# A helical minibinder on an Oceanospirillaceae cytoplasmic protein

The surface that the binder covers on its target, a cytoplasmic protein from Oceanospirillaceae, is assembled from loop, helix and strand. Isoleucines, prolines and a tyrosine give it a largely nonpolar character, while two aspartates and an arginine add charge.

The target sequence, which may be one domain of the protein: MQIDDAPDEGVIAIPYERLDKATLDAIAEDFVTREGTDYGDVEYSLQDKIAQVIEQLRRGEATLLYDPVQQTCHIQLTATLRQFGWQP

The starting design, a minibinder of 64 residues: PNREIIISLLRFLIRKAGGDKLEEIKELVMEIAKELFGGDDDDEVIEEIKEELEEEIEEVKKEQ

Predicted structure:
Amino acid sequence: MQIDDAPDEGVIAIPYERLDKATLDAIAEDFVTREGTDYGDVEYSLQDKIAQVIEQLRRGEATLLYDPVQQTCHIQLTATLRQFGWQP
Amino acid sequence: PNREIIISLLRFLIRKAGGDKLEEIKELVMEIAKELFGGDDDDEVIEEIKEELEEEIEEVKKEQ
């Protein structure tokens, strides 16, 4: 079962649509590799995982957040953020 | 959010985008800062943030 990490105070929502594609791809790649979800390496390439994350952002299913304490980005399901009362 | 958070966001985006996008990143970070700090009369805070972003960009250029 995943550890429930409610968003910390001070995180900033980044409007992903304002980033150029290369920058957004780099952020998504860093997130995918940092989270260590490689159990699907038989079925999905790194580029496929990146594309899936970006599509979730485009569909409004996920939100891009910057965490200044860790100095990195997280991509969180938008419904999970609302469940914890986070507001952009 | 405080001004240090905005500076750290600038550094992060510069690292991800590379040094040839500094002005685009500065403009985006300023827009985020205006949404976070901008009220009717917060021009002085926004100007201070702008000066800090410009100083940080100069430091990044020295490291390149």

The binder's first helix lies against Ile14, Ile27, Tyr66 and Pro68 of the target and forms a salt bridge with its Asp30. The following loop reaches target Asp20, and the second helix covers target Ile12, Pro15 and Arg18. All structures here are predicted, and every verdict on binding is computed from them, not measured. Each mutant is made from the best design so far and compared with it.

## The first helix near target Tyr66 and Pro68

The replacement I5K leaves predicted affinity about where it was. In the binder's first helix, Ile5 rests against target Ile12 and Pro68, whereas lysine keeps only the proline contact. The contact with Ile12 therefore seems dispensable at this position, and the starting design stays in place.

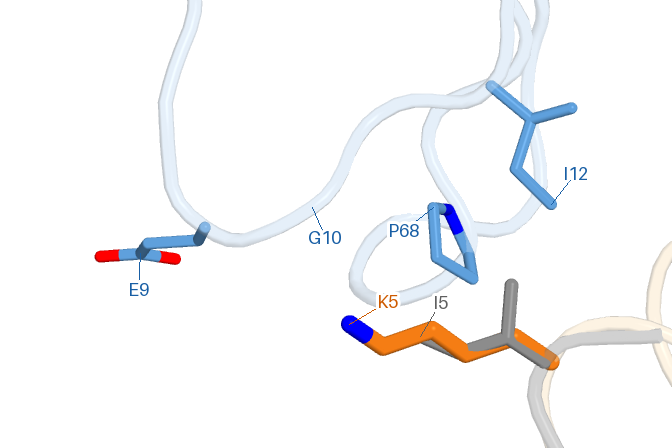
I5K near target Glu9, Gly10, Ile12 and Pro68, with the old side chain in gray, the new one in orange and target residues in blue. In every panel, a dashed line is a polar contact in that particular model; the text goes by what most predictions agree on, which may be fewer bonds.

With S8F+L9Y, the modelled interface deteriorates sharply. Binder Ser8 normally hydrogen-bonds to target Tyr66, partly through backbone atoms, and Leu9 nestles against target Ile14 and Tyr66. The mutant cannot be placed reliably on the target. Two aromatic rings may be too bulky for so close an approach, although neither can be blamed individually.

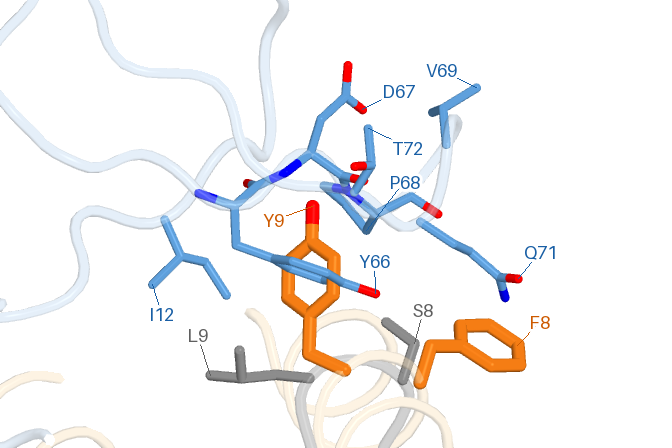
S8F+L9Y laid onto the earlier design's pose, with target Ile12, Tyr66, Pro68, Gln71 and their neighbours.

Predicted affinity rises with I5P. Proline keeps the contact with target Pro68 and gives up target Ile12, which binder Leu9 now reaches; binder Phe12 loses touch with target Thr72. Lysine kept the same Pro68 contact without benefit, so the gain may come from proline's rigid backbone, which is often well tolerated near the start of a helix. Pro5 is carried forward.

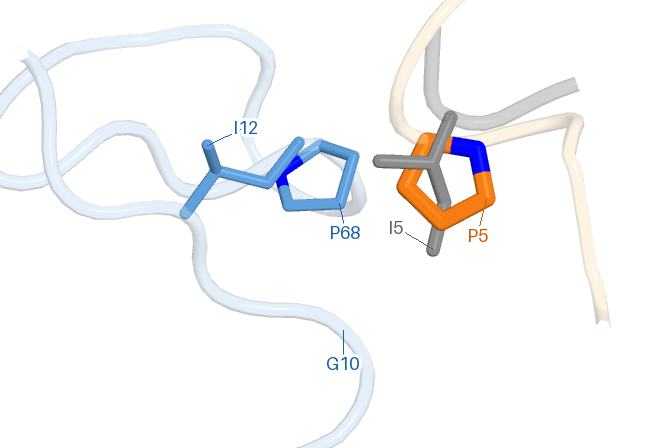
I5P beside target Gly10, Ile12 and Pro68.

The pair S8M+A17L makes predicted affinity fall steeply. Beforehand, binder Ser8 bonds to target Tyr66, and Ala17, farther along the same helix, sits against target Thr23. Afterwards no dependable binding arrangement emerges. Both replacements add bulk and methionine removes a hydroxyl, but this mutant cannot separate their effects.

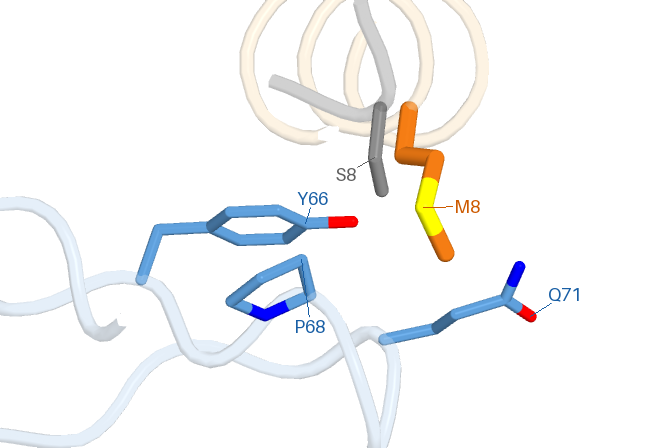
S8M with target Tyr66, Pro68 and Gln71.

## Where the two helices meet the target's isoleucines

In the second helix, I32T causes the modelled interface to deteriorate. Binder Ile32 lies against the ring of target Pro15, while threonine only grazes that residue and target Ile12 and Ala13. The smaller, more polar side chain probably covers this nonpolar loop less well, and an added contact between binder Leu28 and target Leu19 does not compensate.

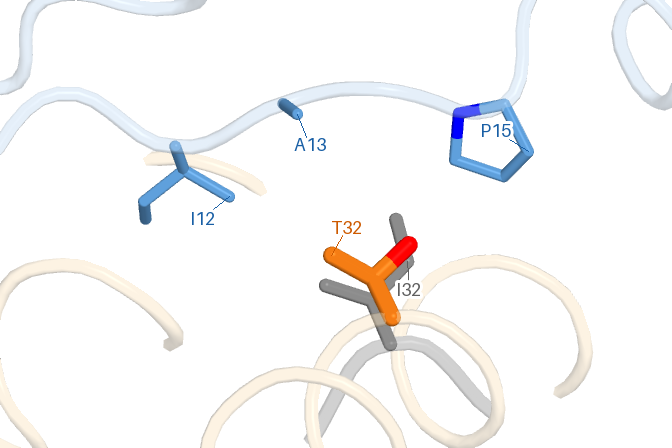
I32T facing target Ile12, Ala13 and Pro15.

After F12T, predicted affinity holds steady. Binder Phe12, in the middle of the first helix, spans target Ile27, Tyr66 and Cys73. Threonine touches only Tyr66 but also hydrogen-bonds to it. Meanwhile binder Ser8 packs less closely on that tyrosine, and Leu28 gains target Leu19. The new bond may offset the lost aromatic surface; the best design so far keeps phenylalanine.

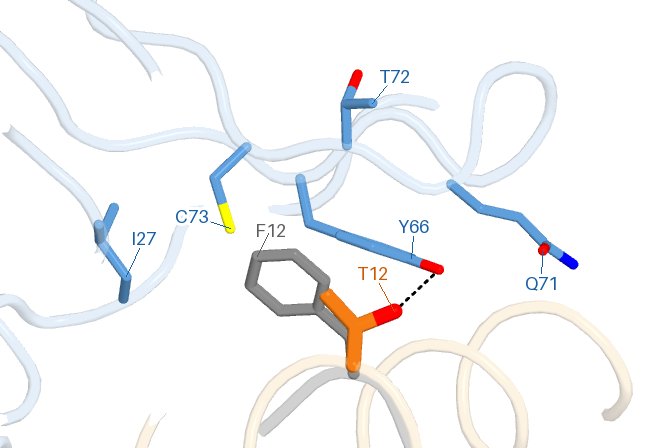
F12T among target Ile27, Tyr66, Gln71, Thr72 and Cys73.

K16Y produces no clear change in predicted affinity. Late in the first helix, Lys16 leans on target Ile27 and forms the salt bridge with Asp30. Tyrosine spreads over target Ala26, Ile27 and Asp30 and hydrogen-bonds to the aspartate. Broader packing with a neutral bond appears to be an even trade for the charge pair, and lysine remains.

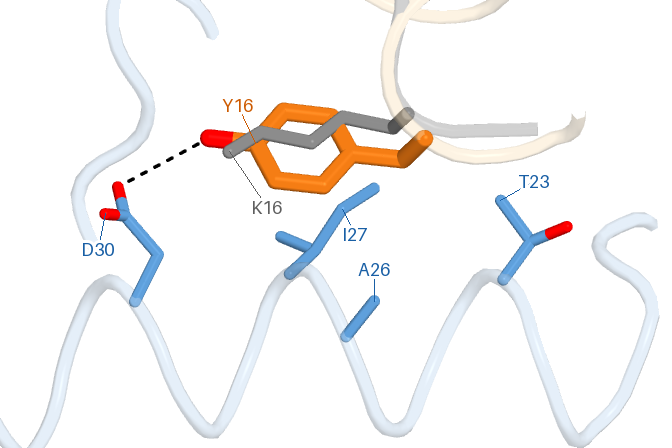
K16Y alongside target Thr23, Ala26, Ile27 and Asp30.

With L36E, the modelled interface neither improves nor deteriorates. Leu36 of the second helix rests on target Ile12, whereas glutamate merely brushes Ile12 and Ala13. Either this contact contributes little, or its loss is balanced by new packing of binder Lys16 on target Asp30 and binder Leu28 on target Leu19.

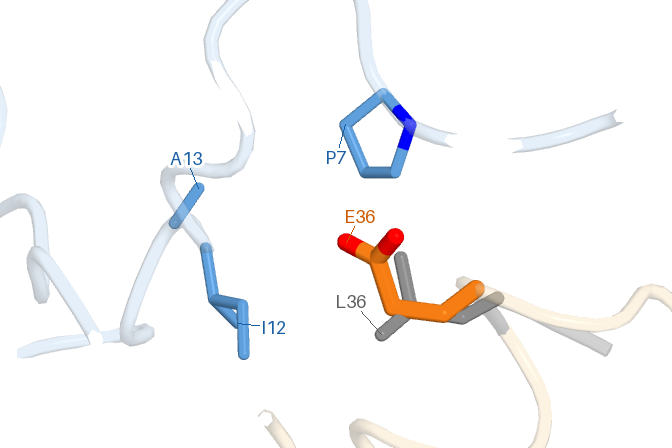
L36E near target Pro7, Ile12 and Ala13.

The mutant F12V has much the same predicted affinity as the best design so far. Valine retains target Tyr66 and picks up Gln71, but no longer reaches Ile27 or Cys73, and several neighbouring contacts shift. Together with the threonine result, this suggests that binder position 12 does not need an aromatic ring.

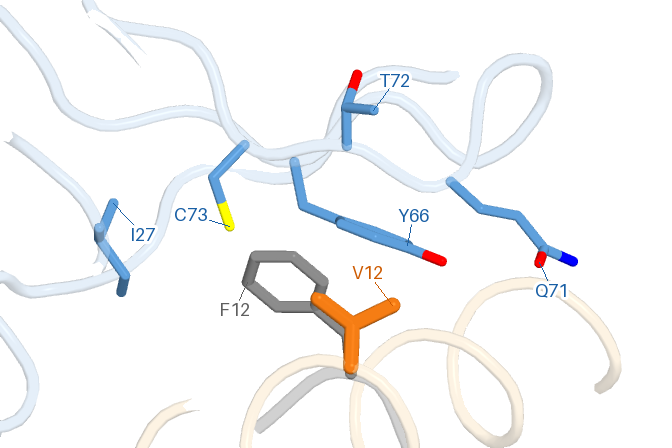
F12V with target Ile27, Tyr66, Gln71, Thr72 and Cys73.

I6V leaves predicted affinity essentially unchanged. At this position in the first helix, isoleucine and valine alike only skim target Ile12, so removing a carbon presumably costs little buried surface.

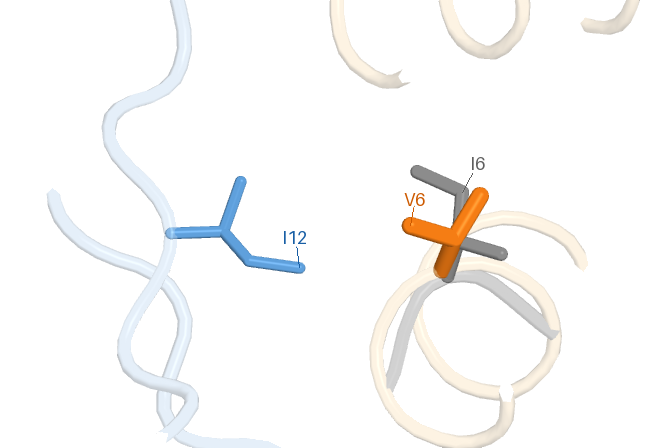
I6V next to target Ile12.

When L9V+F12S is introduced, the modelled interface deteriorates severely. Binder Leu9 ordinarily touches target Ile12, Ile14 and Tyr66, and Phe12 covers target Ile27, Tyr66 and Cys73. With both shortened, the binder's placement becomes uncertain. The tolerance of position 12 for smaller residues casts suspicion on the loss of Leu9, but serine is smaller still, and either replacement or their combination could be responsible.

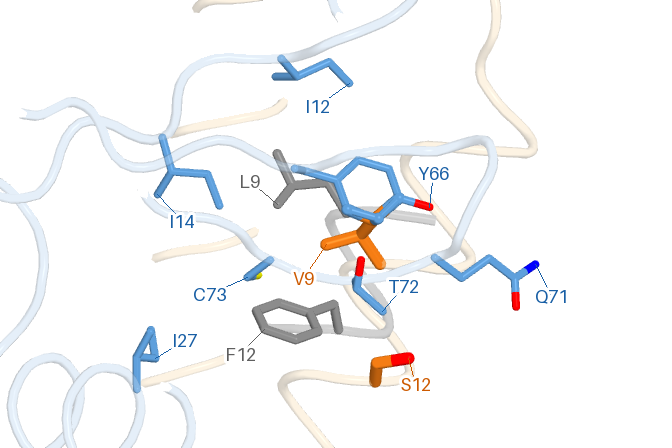
L9V+F12S with target residues including Ile12, Ile14, Ile27, Tyr66 and Cys73.

P5L+S8F brings a large fall in predicted affinity. Binder Pro5 had met target Pro68 and Ser8 had bonded to target Tyr66; the mutant has no trustworthy position from which to read contacts. Every mutant that enlarges Ser8 has fared badly, which suggests a tight space suited to a small polar residue, although each also carries a second replacement.

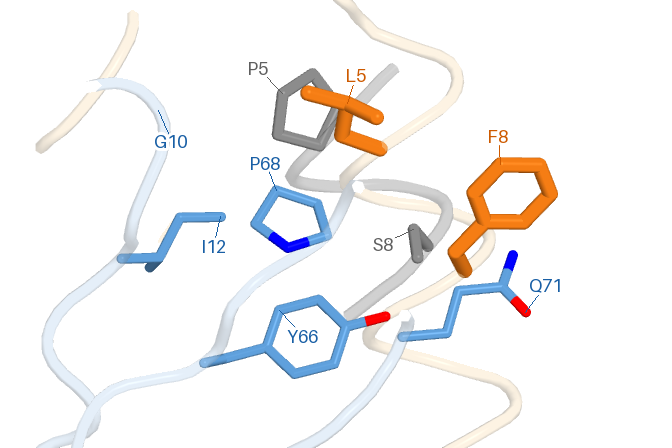
P5L+S8F with target Gly10, Ile12, Tyr66, Pro68 and Gln71.

## The charged rim and the surface beyond it

Predicted affinity stays level with E31P. Glu31 of the second helix, paired with target Arg18 in the starting design, hardly reaches it in the best design so far. Proline packs against the arginine, while binder Leu9 loses target Ileu12's surface. These shifts, along with any strain from a proline within a helix, may cancel, and glutamate is retained.

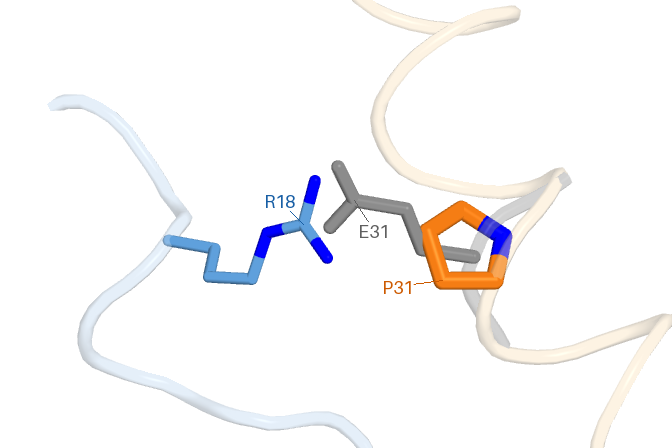
E31P beside target Arg18.

With K21N, the modelled interface improves. In the loop between the first two helices, the salt bridge from Lys21 to target Asp20 gives way to a hydrogen bond from asparagine, and binder Phe12 regains target Thr72. Exposed salt bridges often contribute little, and a shorter side chain may lose less freedom on binding. Asn21 joins Pro5 in the best design so far.

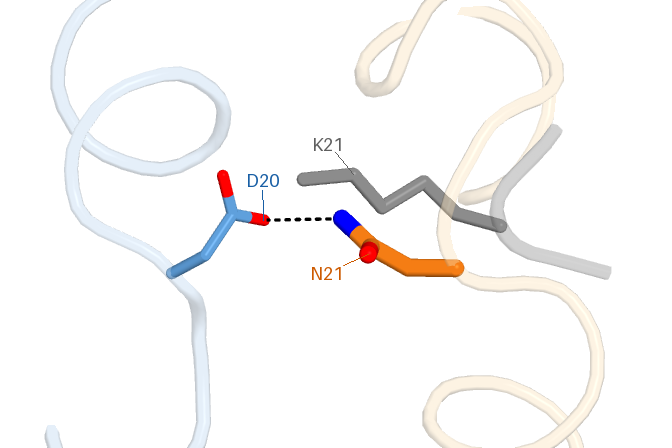
K21N facing target Asp20.

The double replacement I7V+E51R has no appreciable effect on predicted affinity. Binder position 7 lies in the first helix and position 51 in the third. Neither makes a lasting contact with the target before or after, which fits the neutral result.

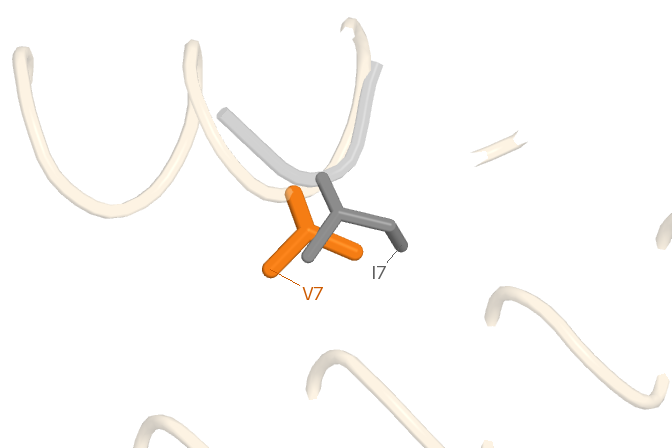
I7V, with no target residue close enough to be drawn.

## The target helix from Thr23 to Asp30

Predicted affinity falls with K16F+E27D. Phenylalanine at binder position 16 covers target Ala26, Ile27 and Asp30 but forfeits lysine's salt bridge. Binder position 27, in the second helix, has no persistent target contact as either glutamate or aspartate. Position 16 is thus the likelier cause, though the pair alone cannot establish that.

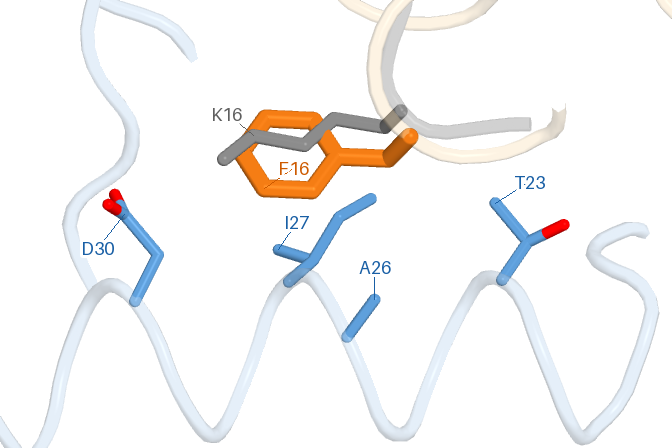
K16F from the double mutant, with target Thr23, Ala26, Ile27 and Asp30.

K16F by itself also makes the modelled interface deteriorate, so E27D is not needed for a loss. The ring again lies across target Ala26, Ile27 and Asp30, and binder Phe12 loses target Gln71. Unlike lysine or tyrosine, phenylalanine offers Asp30 no polar partner, and in this sequence the extra packing apparently does not make up the difference.

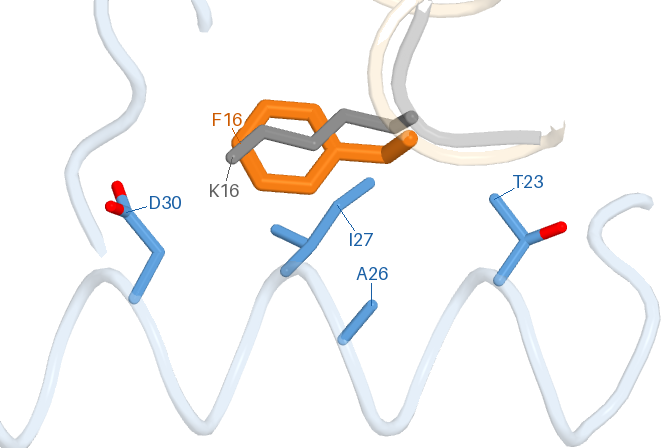
K16F alone, with target Thr23, Ala26, Ile27 and Asp30.

With A17L, predicted affinity falls a long way. Binder Ala17 now only lightly touches target Thr23, and leucine makes firmer contact. Elsewhere on the helix, Pro5 and Ser8 gain packing, but Leu9 loses target Ile14 and Phe12 loses target Ile27 and Gln71. The larger side chain seems to lever the helix out of its seat. It could also account for the earlier S8M+A17L result, which weakens that mutant's evidence about Ser8.

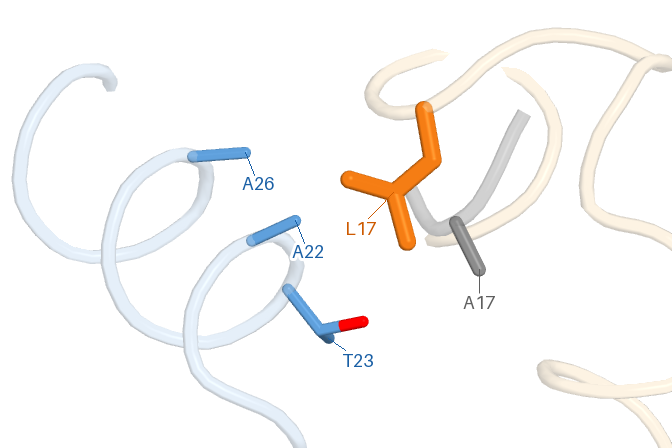
A17L against target Ala22, Thr23 and Ala26.

The combination F12T+K16F improves the modelled interface, and both replacements are kept. Binder Thr12 exchanges phenylalanine's broad contacts, including target Ile27, for packing and a hydrogen bond at target Tyr66, on which Ser8 no longer packs. Binder Phe16 gives up the salt bridge and covers target Ala26, Ile27 and Asp30. F12T alone was neutral, albeit before Asn21 arrived, and K16F alone was harmful, so the two appear to depend on each other. They lie one helical turn apart, and a smaller residue at 12 may let the ring at 16 settle over target Ile27 without competition.

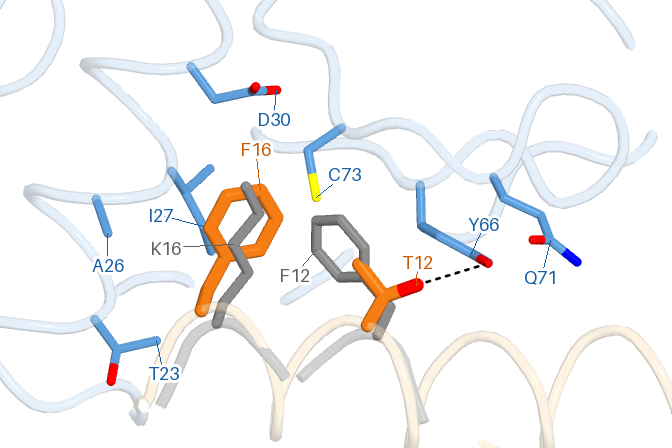
F12T+K16F with target Thr23, Ala26, Ile27, Asp30, Tyr66, Gln71 and Cys73.

## The interface as a whole

The best design overall carries I5P+F12T+K16F+K21N. Its predicted affinity is far above that of the starting design, and its interface is modelled with confidence.

Its sequence: PNREPIISLLRTLIRFAGGDNLEEIKELVMEIAKELFGGDDDDEVIEEIKEELEEEIEEVKKEQ

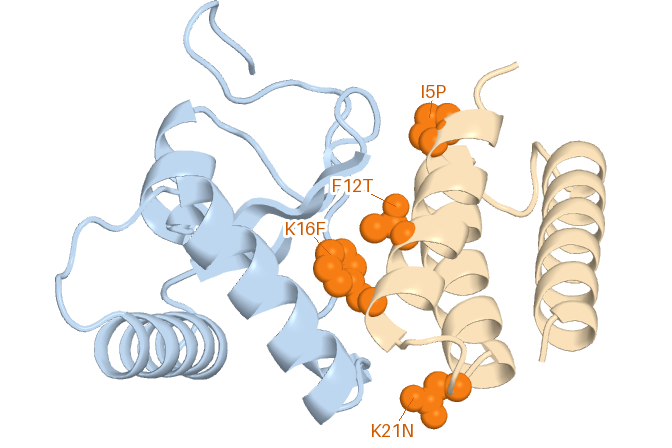
The whole final complex, with the target in pale blue, the binder in pale orange and the side chains that differ from the start as orange spheres.

The predictions favor a binder whose first helix fits closely around target Tyr66, with small hydroxyl-bearing residues at positions 8 and 12 to hydrogen-bond to it, and a leucine at 9 to bridge it and target Ile14. Proline suits binder position 5, against target Pro68, while Leu13 covers target Leu19. Phenylalanine at 16 is favored over the target helix when threonine occupies 12, but not beside a second phenylalanine. In the binder's loop, asparagine at 21 is preferred to lysine as a partner for target Asp20. On the second helix, position 32 does better with a substantial nonpolar side chain on target Pro15, which Leu28 also covers, whereas positions 31 and 36 are more forgiving.

The changes to avoid, on the same computed evidence, are added bulk at binder position 17, a small polar residue at 32, and shortening 9 and 12 together. Large residues at position 8 are also suspect, although they appear only alongside other replacements.